How Nanobody Side Chains Meet a DUF4440 Domain Protein

The most distinctive feature of this binding site was a phenylalanine close to the C-terminal end of the target, which three neighboring residues of the binder's third loop touched at once. The target was a DUF4440 domain-containing protein from Alphaproteobacteria, and the binder was a nanobody, a single antibody domain that reaches its target mainly through three loops, CDR1, CDR2 and CDR3. Residues were numbered sequentially along each chain as shown, not by an antibody scheme.

Target sequence: MKRAFRSASLAALFTLCAASLPALASEQDWSADQQAIADLLSNGPMGIETDFEAWASEYHDDWTVWFAGQAEPRAKIPHMQLVRDYIDGGARVVSYEAEFADIAVLGDTALARFNATEALMEADGTPRTVRYAGTDYLVRVDGAWKVRATTVAFLPEDAEE

Starting binder sequence: QVKLEESGGGLVQAGGSLRLSCAASGRTSSVHSMGWFRQTPGKERELVAAIYLKTGYTHYADSVKGRFTISRDNAKSTVYLQMNSLKPEDTAVYYCAAAERGPYIVYWGPGTQVTVSS

All structures and effects described here were determined computationally, not by experiment, and whether any of these nanobodies really binds is unknown.

In the starting model, the binder's R101, Y104 and I105, all in CDR3, packed against the target's F154. Y104 also packed on F67 and hydrogen-bonded to E118, while its backbone bonded to R74. P103 lay against L82, V83 and Y86 on a target helix. From CDR2, Y52 and Y57 covered G89 and its surroundings, and K54 formed a salt bridge with D124. Each mutant below was compared with the parent sequence, meaning the best binder found up to that point.

The first mutant carried two CDR2 mutations, A50N and Y52E. Entry A50N with Y52E, predicted effect: strongly unfavorable for binding, so the parent sequence was kept. In the parent, A50 only grazed the target's D85, while Y52 packed on G89 and A123. No trustworthy model of the mutant complex emerged, so its new contacts cannot be described. One likely problem is charge: E52 would sit near the target's acidic E122 and D124.

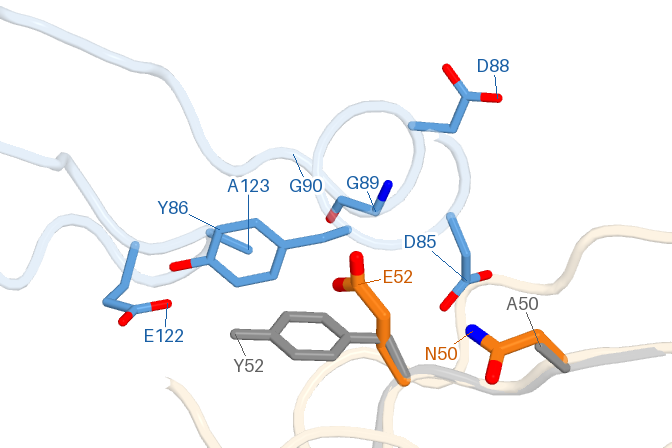
Close-up of A50N and Y52E laid onto the parent's pose, with the old side chains in gray, the new ones in orange and target residues including D85, G89, E122 and A123 in blue. The close-ups each come from a single predicted structure, whose polar contacts are dashed; the text follows the consensus of the predictions, so the two can differ.

The next mutant combined Y57R in CDR2 with Y104R in CDR3. The effect on binding, judged against the parent sequence, was predicted to be a large reduction, and the parent stayed in place. Y57 had packed on the target's D88 and G89, and Y104 on F67 and F154, with a hydrogen bond to E118. The mutant's binding arrangement could not be modelled reliably. Arginine's positive charge could suit D88 or E118, but it has no aromatic ring to set against F67 and F154, which may be what mattered.

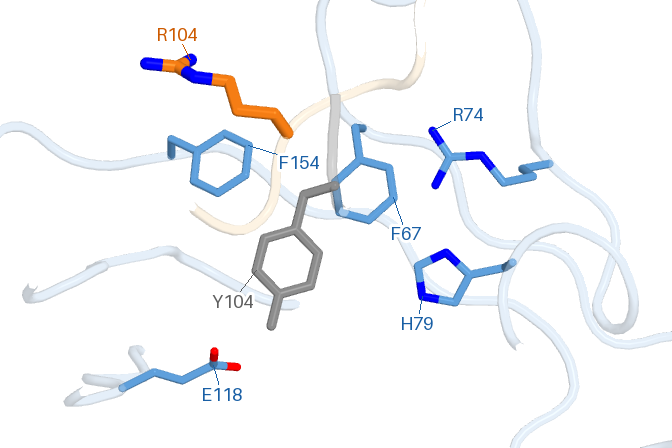
Close-up of Y104R laid onto the parent's pose, near target residues F67, R74, H79, E118 and F154.

Another mutant paired Y57N in CDR2 with I105Y in CDR3. Edited this way, the binder was predicted to bind the target far less strongly, and the parent sequence did not change. N57 kept only a faint contact with the target's G89. I105 had packed on F67, Q70 and F154; Y105 instead packed on L82, and its backbone bonded to R74. The whole pose shifted. R101 gained a salt bridge with E157 and, like Y104, packing on V130, but F37 lost P78 and L47 lost Q81. Perhaps the larger, more polar tyrosine could not take isoleucine's place between the two phenylalanines.

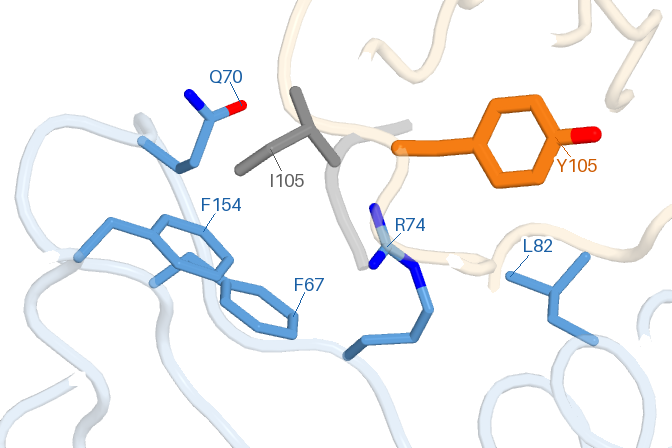
Close-up of I105Y with target residues F67, Q70, R74, L82 and F154.

Two adjacent CDR3 residues changed in the mutant R101W, G102M. With both in place, the target was predicted to be engaged much worse than by the parent sequence, which was retained. R101 had packed on the target's F154, and G102 had lightly brushed Y86. No dependable model was obtained for the mutant. Tryptophan could in principle pair with F154, so the loss may owe more to methionine's bulk where glycine had been, though neither mutation was tested alone.

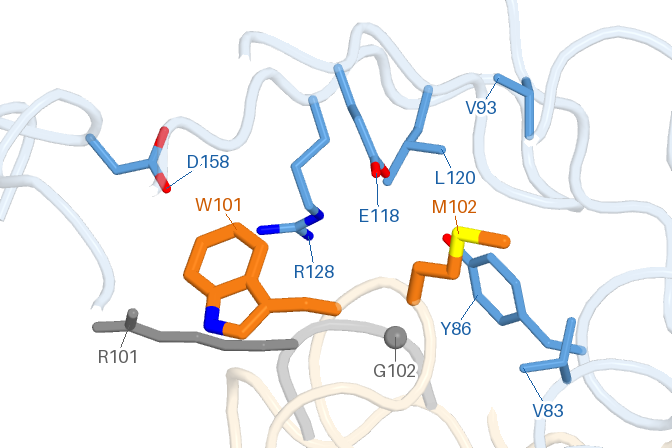
Close-up of R101W and G102M near target residues that include Y86, E118, L120 and R128.

The following mutant carried P103I and Y104R, again neighbors in CDR3. Annotation for the binder: the pair was predicted to make it bind the target far worse, and the parent sequence was kept. P103 had packed on the target's L82, V83 and Y86, with a backbone hydrogen bond to R74. Y104 had held F67, F154 and E118. The modelled pose was too uncertain to read. Isoleucine is still greasy enough for L82 and V83, so the loss of the tyrosine ring seems the likelier cause.

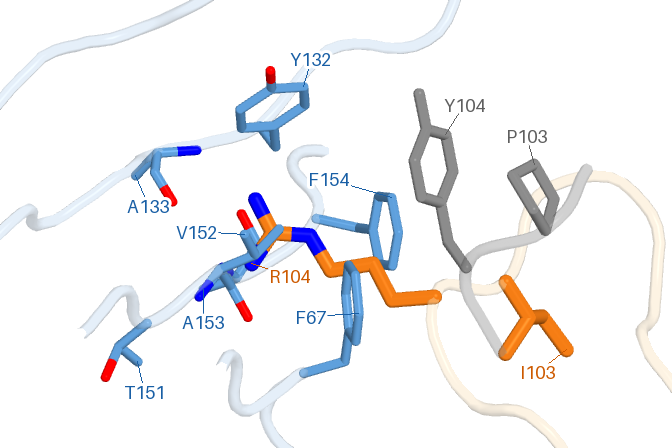
Close-up of P103I and Y104R laid onto the parent's pose, near target residues that include F67, Y132 and F154.

P103Q and Y107R came next, both in CDR3. Following these mutations, the binder–target complex was predicted to show severely impaired binding, so the parent sequence stood. P103 had rested on the target's L82, V83 and Y86, whereas Y107 had made only slight contact with Q70. The mutant gave no pose firm enough to interpret. Glutamine is polar and would be a poor match for L82 and V83, which may account for part of the loss; the share due to Y107R is unknown.

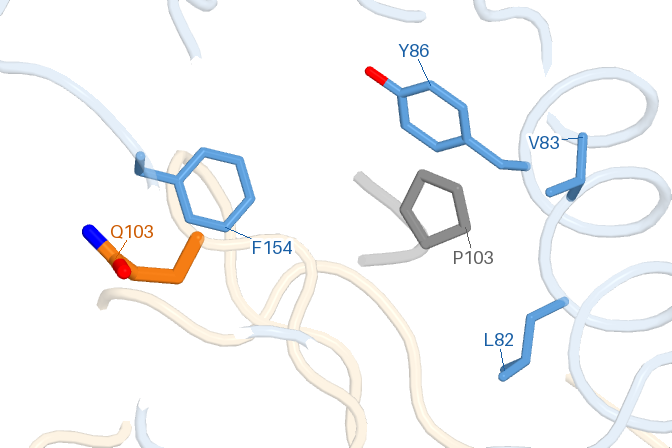
Close-up of P103Q laid onto the parent's pose, near target residues L82, V83, Y86 and F154.

P103I appeared again, this time with Y104V. Entry P103I with Y104V, predicted effect: strongly unfavorable for binding. The parent sequence remained. The residues at stake were the same: P103 against the target's helix, and Y104 between F67 and F154 with its bond to E118. Again the model of the complex could not be trusted. Valine is nonpolar, but it is smaller than tyrosine, has no ring and cannot hydrogen-bond to E118 through its side chain, a plausible reason for the drop.

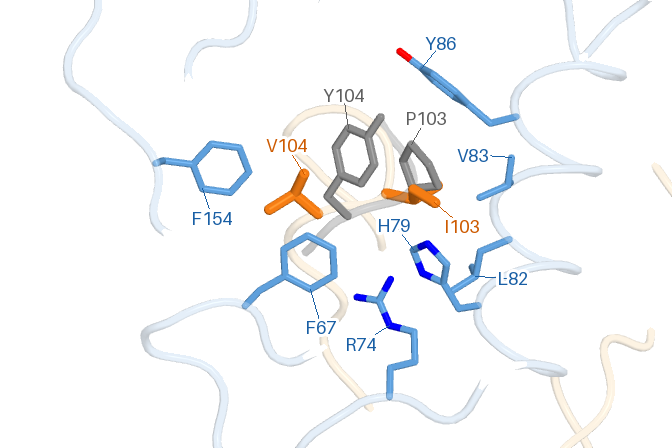
Close-up of P103I and Y104V with target residues that include F67, L82, Y86 and F154.

Next, P103I was joined by A50F in CDR2. The effect on binding, judged against the parent sequence, was predicted to be roughly neutral, and the parent was not replaced. I103 kept all of P103's contacts: packing on the target's L82, V83 and Y86, and the backbone bond to R74. F50 packed on L82, where A50 had scarcely met D85. L47 and Y52 gained contacts with D85, and Y104 with V130, while Y57 lost D88 and V106 lost L82. Gains and losses may simply have balanced. With Y104 intact, P103I was tolerated, at least beside A50F.

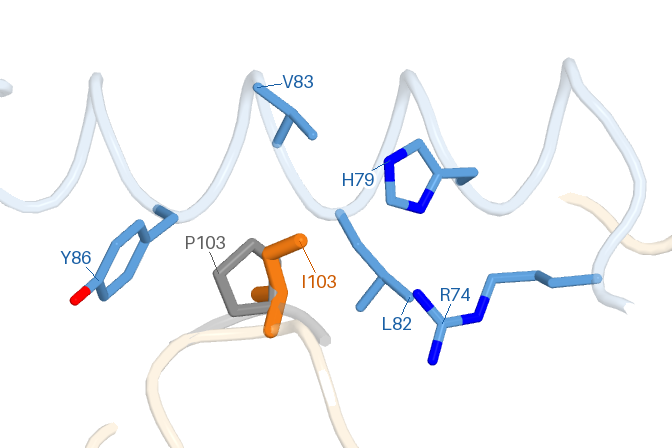
Close-up of P103I with target residues R74, H79, L82, V83 and Y86.

The mutant after that carried Y52R in CDR2 and G102W in CDR3. Edited this way, the binder was predicted to bind the target much less strongly, and the parent sequence was kept. Y52 had packed on the target's G89 and A123, and G102 had barely met Y86. The new interface could not be placed with confidence. Arginine's charge should suit the nearby E122 and D124, so charge does not explain the loss; the bulk of W102 might, but the two were not separated.

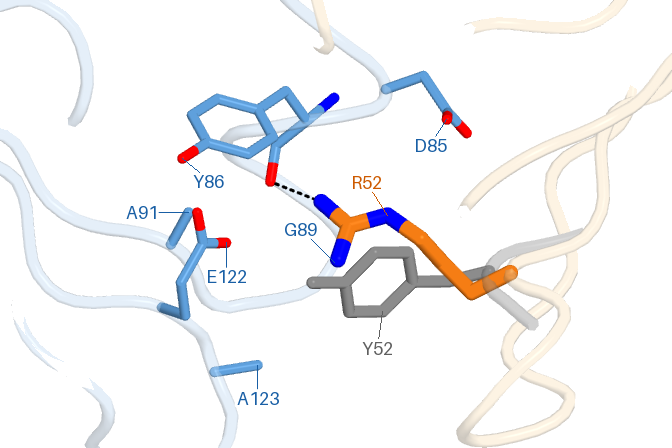
Close-up of Y52R with target residues that include D85, G89, E122 and A123.

G102Y and P103A altered two neighbors in CDR3. With both in place, the target was predicted to be engaged far worse than by the parent sequence, which carried on unchanged. G102 had touched the target's Y86 only lightly, while P103 had covered L82, V83 and Y86. No reliable pose was found. Alanine offers less nonpolar surface than proline, and Y102 is much larger than glycine; either could have contributed.

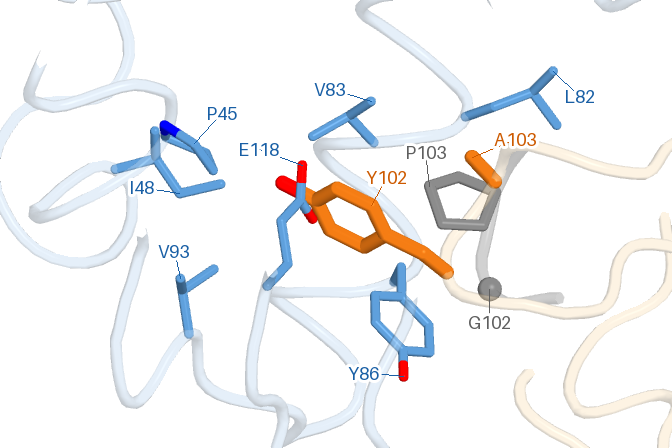
Close-up of G102Y and P103A near target residues that include L82, V83, Y86 and E118.

Y52L in CDR2 was then combined with Y104D in CDR3. Annotation for the binder: this pair was predicted to make it bind the target far worse, and the parent sequence held. Y52 had lain on the target's G89 and A123, and Y104 had joined F67, F154 and E118. The model gave no clear view of the mutant's contacts. Aspartate would bring negative charge close to E118 and remove the aromatic ring, a likely source of trouble.

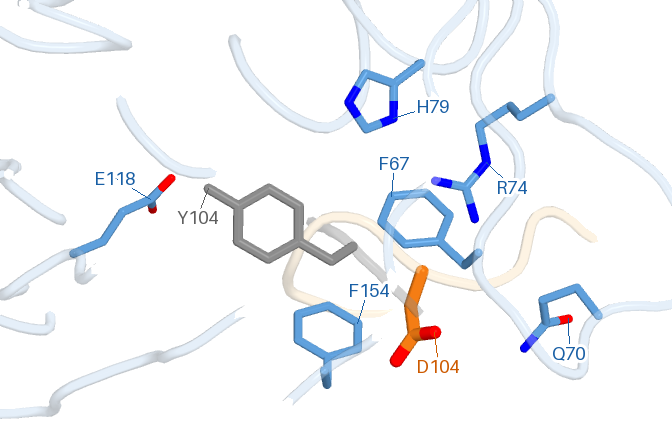
Close-up of Y104D with target residues that include F67, R74, E118 and F154.

The mutant H59Y, G102V paired a CDR2 mutation with one in CDR3. Following them, the binder–target complex was predicted to show greatly impaired binding, and the parent sequence was retained. H59 had skimmed the target's R84, D85 and D88, and G102 had grazed Y86. Neither was a major contact, and the mutant pose was unclear. Extra bulk at G102 may again have been unwelcome, but the contacts alone do not settle it.

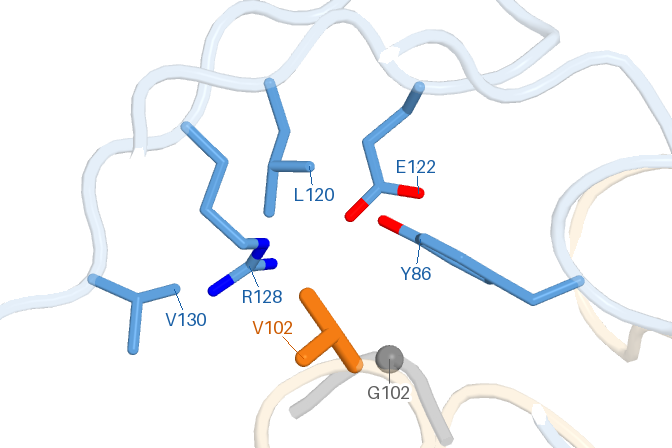
Close-up of G102V near target residues Y86, L120, E122, R128 and V130.

Y52N and Y57V changed both CDR2 tyrosines at once. Entry Y52N with Y57V, predicted effect: favorable for binding. This double mutant became the new parent sequence. Y52 had packed on the target's G89 and A123, but N52 only skimmed A123. Y57 had packed on D88 and G89, but V57 scarcely reached G89. Contacts were lost at both positions, so they do not explain the gain, nor do they show which mutation produced it.

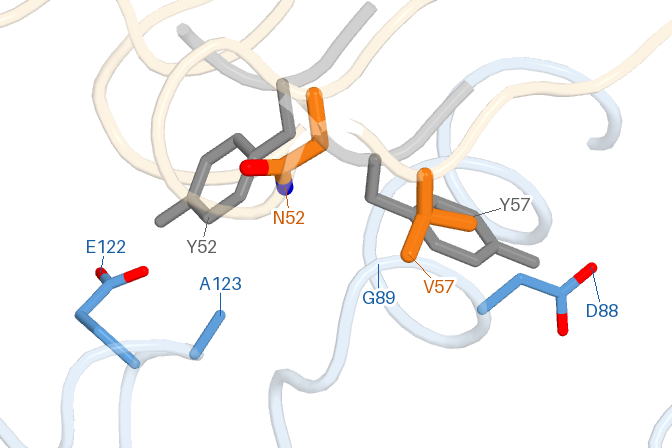
Close-up of Y52N and Y57V with target residues D88, G89, E122 and A123.

On this new parent, S33I in CDR1 was combined with V57Y, which restored the original CDR2 tyrosine. The effect on binding, judged against the parent sequence, was predicted to be a reduction, and the parent was kept. S33 had hydrogen-bonded to the target's D85; I33 packed on Y86 instead, and H32 lost its own packing on Y86. Y57 regained D88 and G89. More contact at position 57 thus did not bring a better prediction, and the contacts do not show why.

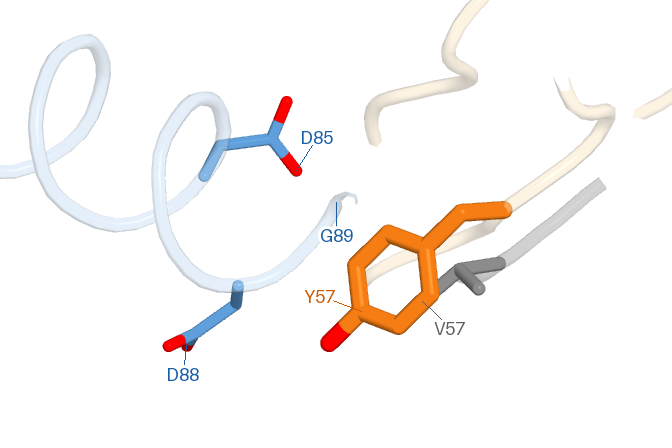
Close-up of V57Y with target residues D85, D88 and G89.

H32F in CDR1 and Y104L in CDR3 made up the next mutant. Edited this way, the binder was predicted to bind the target far less strongly, so the parent sequence stayed. H32 had packed on the target's Y86, and Y104 had kept its place against F67 and F154, bonded to E118. The mutant complex could not be modelled dependably. Leucine is nonpolar but lacks both the ring and the polar group of tyrosine, which probably hurt; the effect of H32F remains unknown.

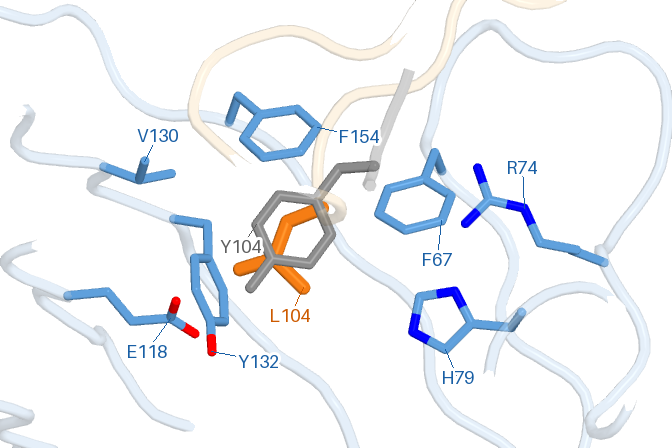
Close-up of Y104L with target residues that include F67, E118, V130 and F154.

S33I returned with N52Y, which restored tyrosine at position 52 while V57 stayed. With both in place, the target was predicted to be engaged far better than by the parent sequence, and this mutant became the new parent. I33 exchanged the bond to the target's D85 for packing on Y86. N52 had merely brushed A123, whereas Y52 packed on E122, A123 and D124, and its side chain hydrogen-bonded to E122 and to the backbone of A123. The pose shifted: H32 left Y86 to bond with and pack on R128, and L47 packed on D85, while F37 lost P78 and E44 lost A75. Tyrosine's mix of ring and polar group may suit this edge, though S33I changed alongside it.

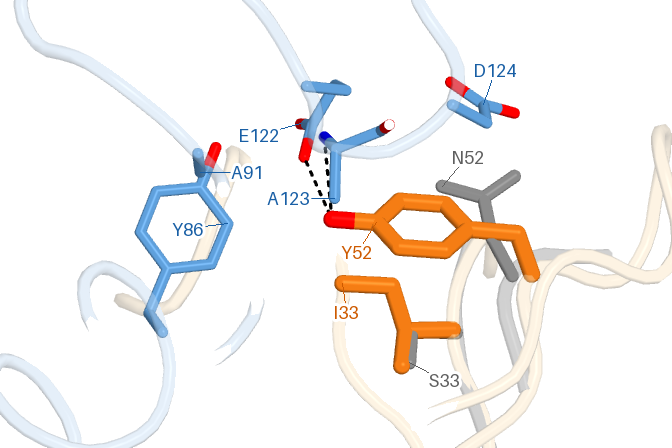
Close-up of S33I and N52Y, with the old binder laid onto the new pose, near target residues Y86, A91, E122, A123 and D124.

V106G and Y107L then changed the end of CDR3. Annotation for the binder: the pair was predicted to make it bind the target far worse, and the parent sequence was kept. V106 had made light contact with the target's Q70, R74 and L82, and Y107 with Q70 alone. No convincing pose was found. Such small contacts hardly explain so large a loss; glycine's flexibility may have loosened the loop.

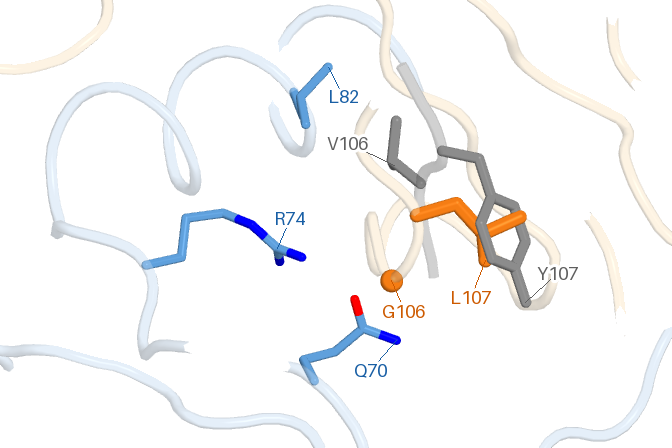
Close-up of V106G and Y107L near target residues Q70, R74 and L82.

The best binder was therefore the S33I, N52Y mutant. It differed from the starting sequence only by S33I and Y57V, and it was predicted to bind far better than that start.

Final binder sequence: QVKLEESGGGLVQAGGSLRLSCAASGRTSSVHIMGWFRQTPGKERELVAAIYLKTGVTHYADSVKGRFTISRDNAKSTVYLQMNSLKPEDTAVYYCAAAERGPYIVYWGPGTQVTVSS

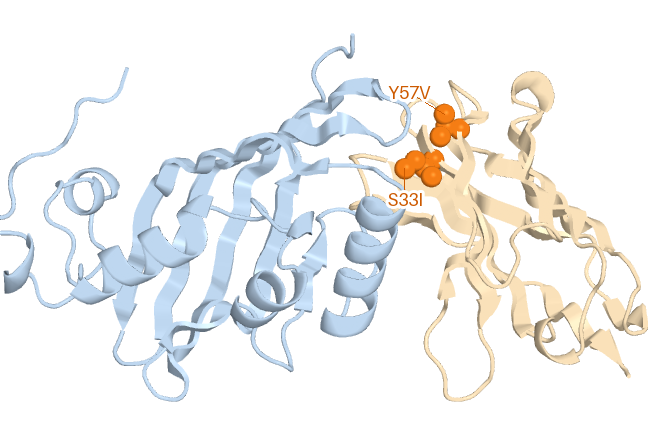
The whole final complex, with the target in pale blue, the binder in pale orange and the side chains that differ from the start as orange spheres.

Taken together, the predictions favor a binder that keeps an aromatic, hydrogen-bonding side chain at position 104, between the target's F67 and F154 and within reach of E118. Arginine, valine, aspartate and leucine there all accompanied large losses, though always with a second mutation. Beside it, a nonpolar I105 suits F67 and F154, and R101 can reach F154, L155 and E157. At 103, a nonpolar side chain is favored against the helix: isoleucine was tolerated when Y104 was intact, while glutamine and alanine appeared only in poor mutants. Glycine at 102 looks best left alone, since every larger replacement coincided with a large loss.

At the other edge, tyrosine at 52 is favored for E122, A123 and D124 when I33 and V57 are present. Its value depends on that setting, because asparagine was accepted there when V57 first appeared. Valine at 57, which packed on D124 in the final model, fared better than tyrosine in the combinations tried, and I33 offers a nonpolar surface to Y86, though its benefit was never isolated. H32 is worth keeping for R128. Above all, the predictions advise against giving up the Y104 ring, adding bulk at G102, or placing negative charge beside the target's acidic E118, E122 and D124.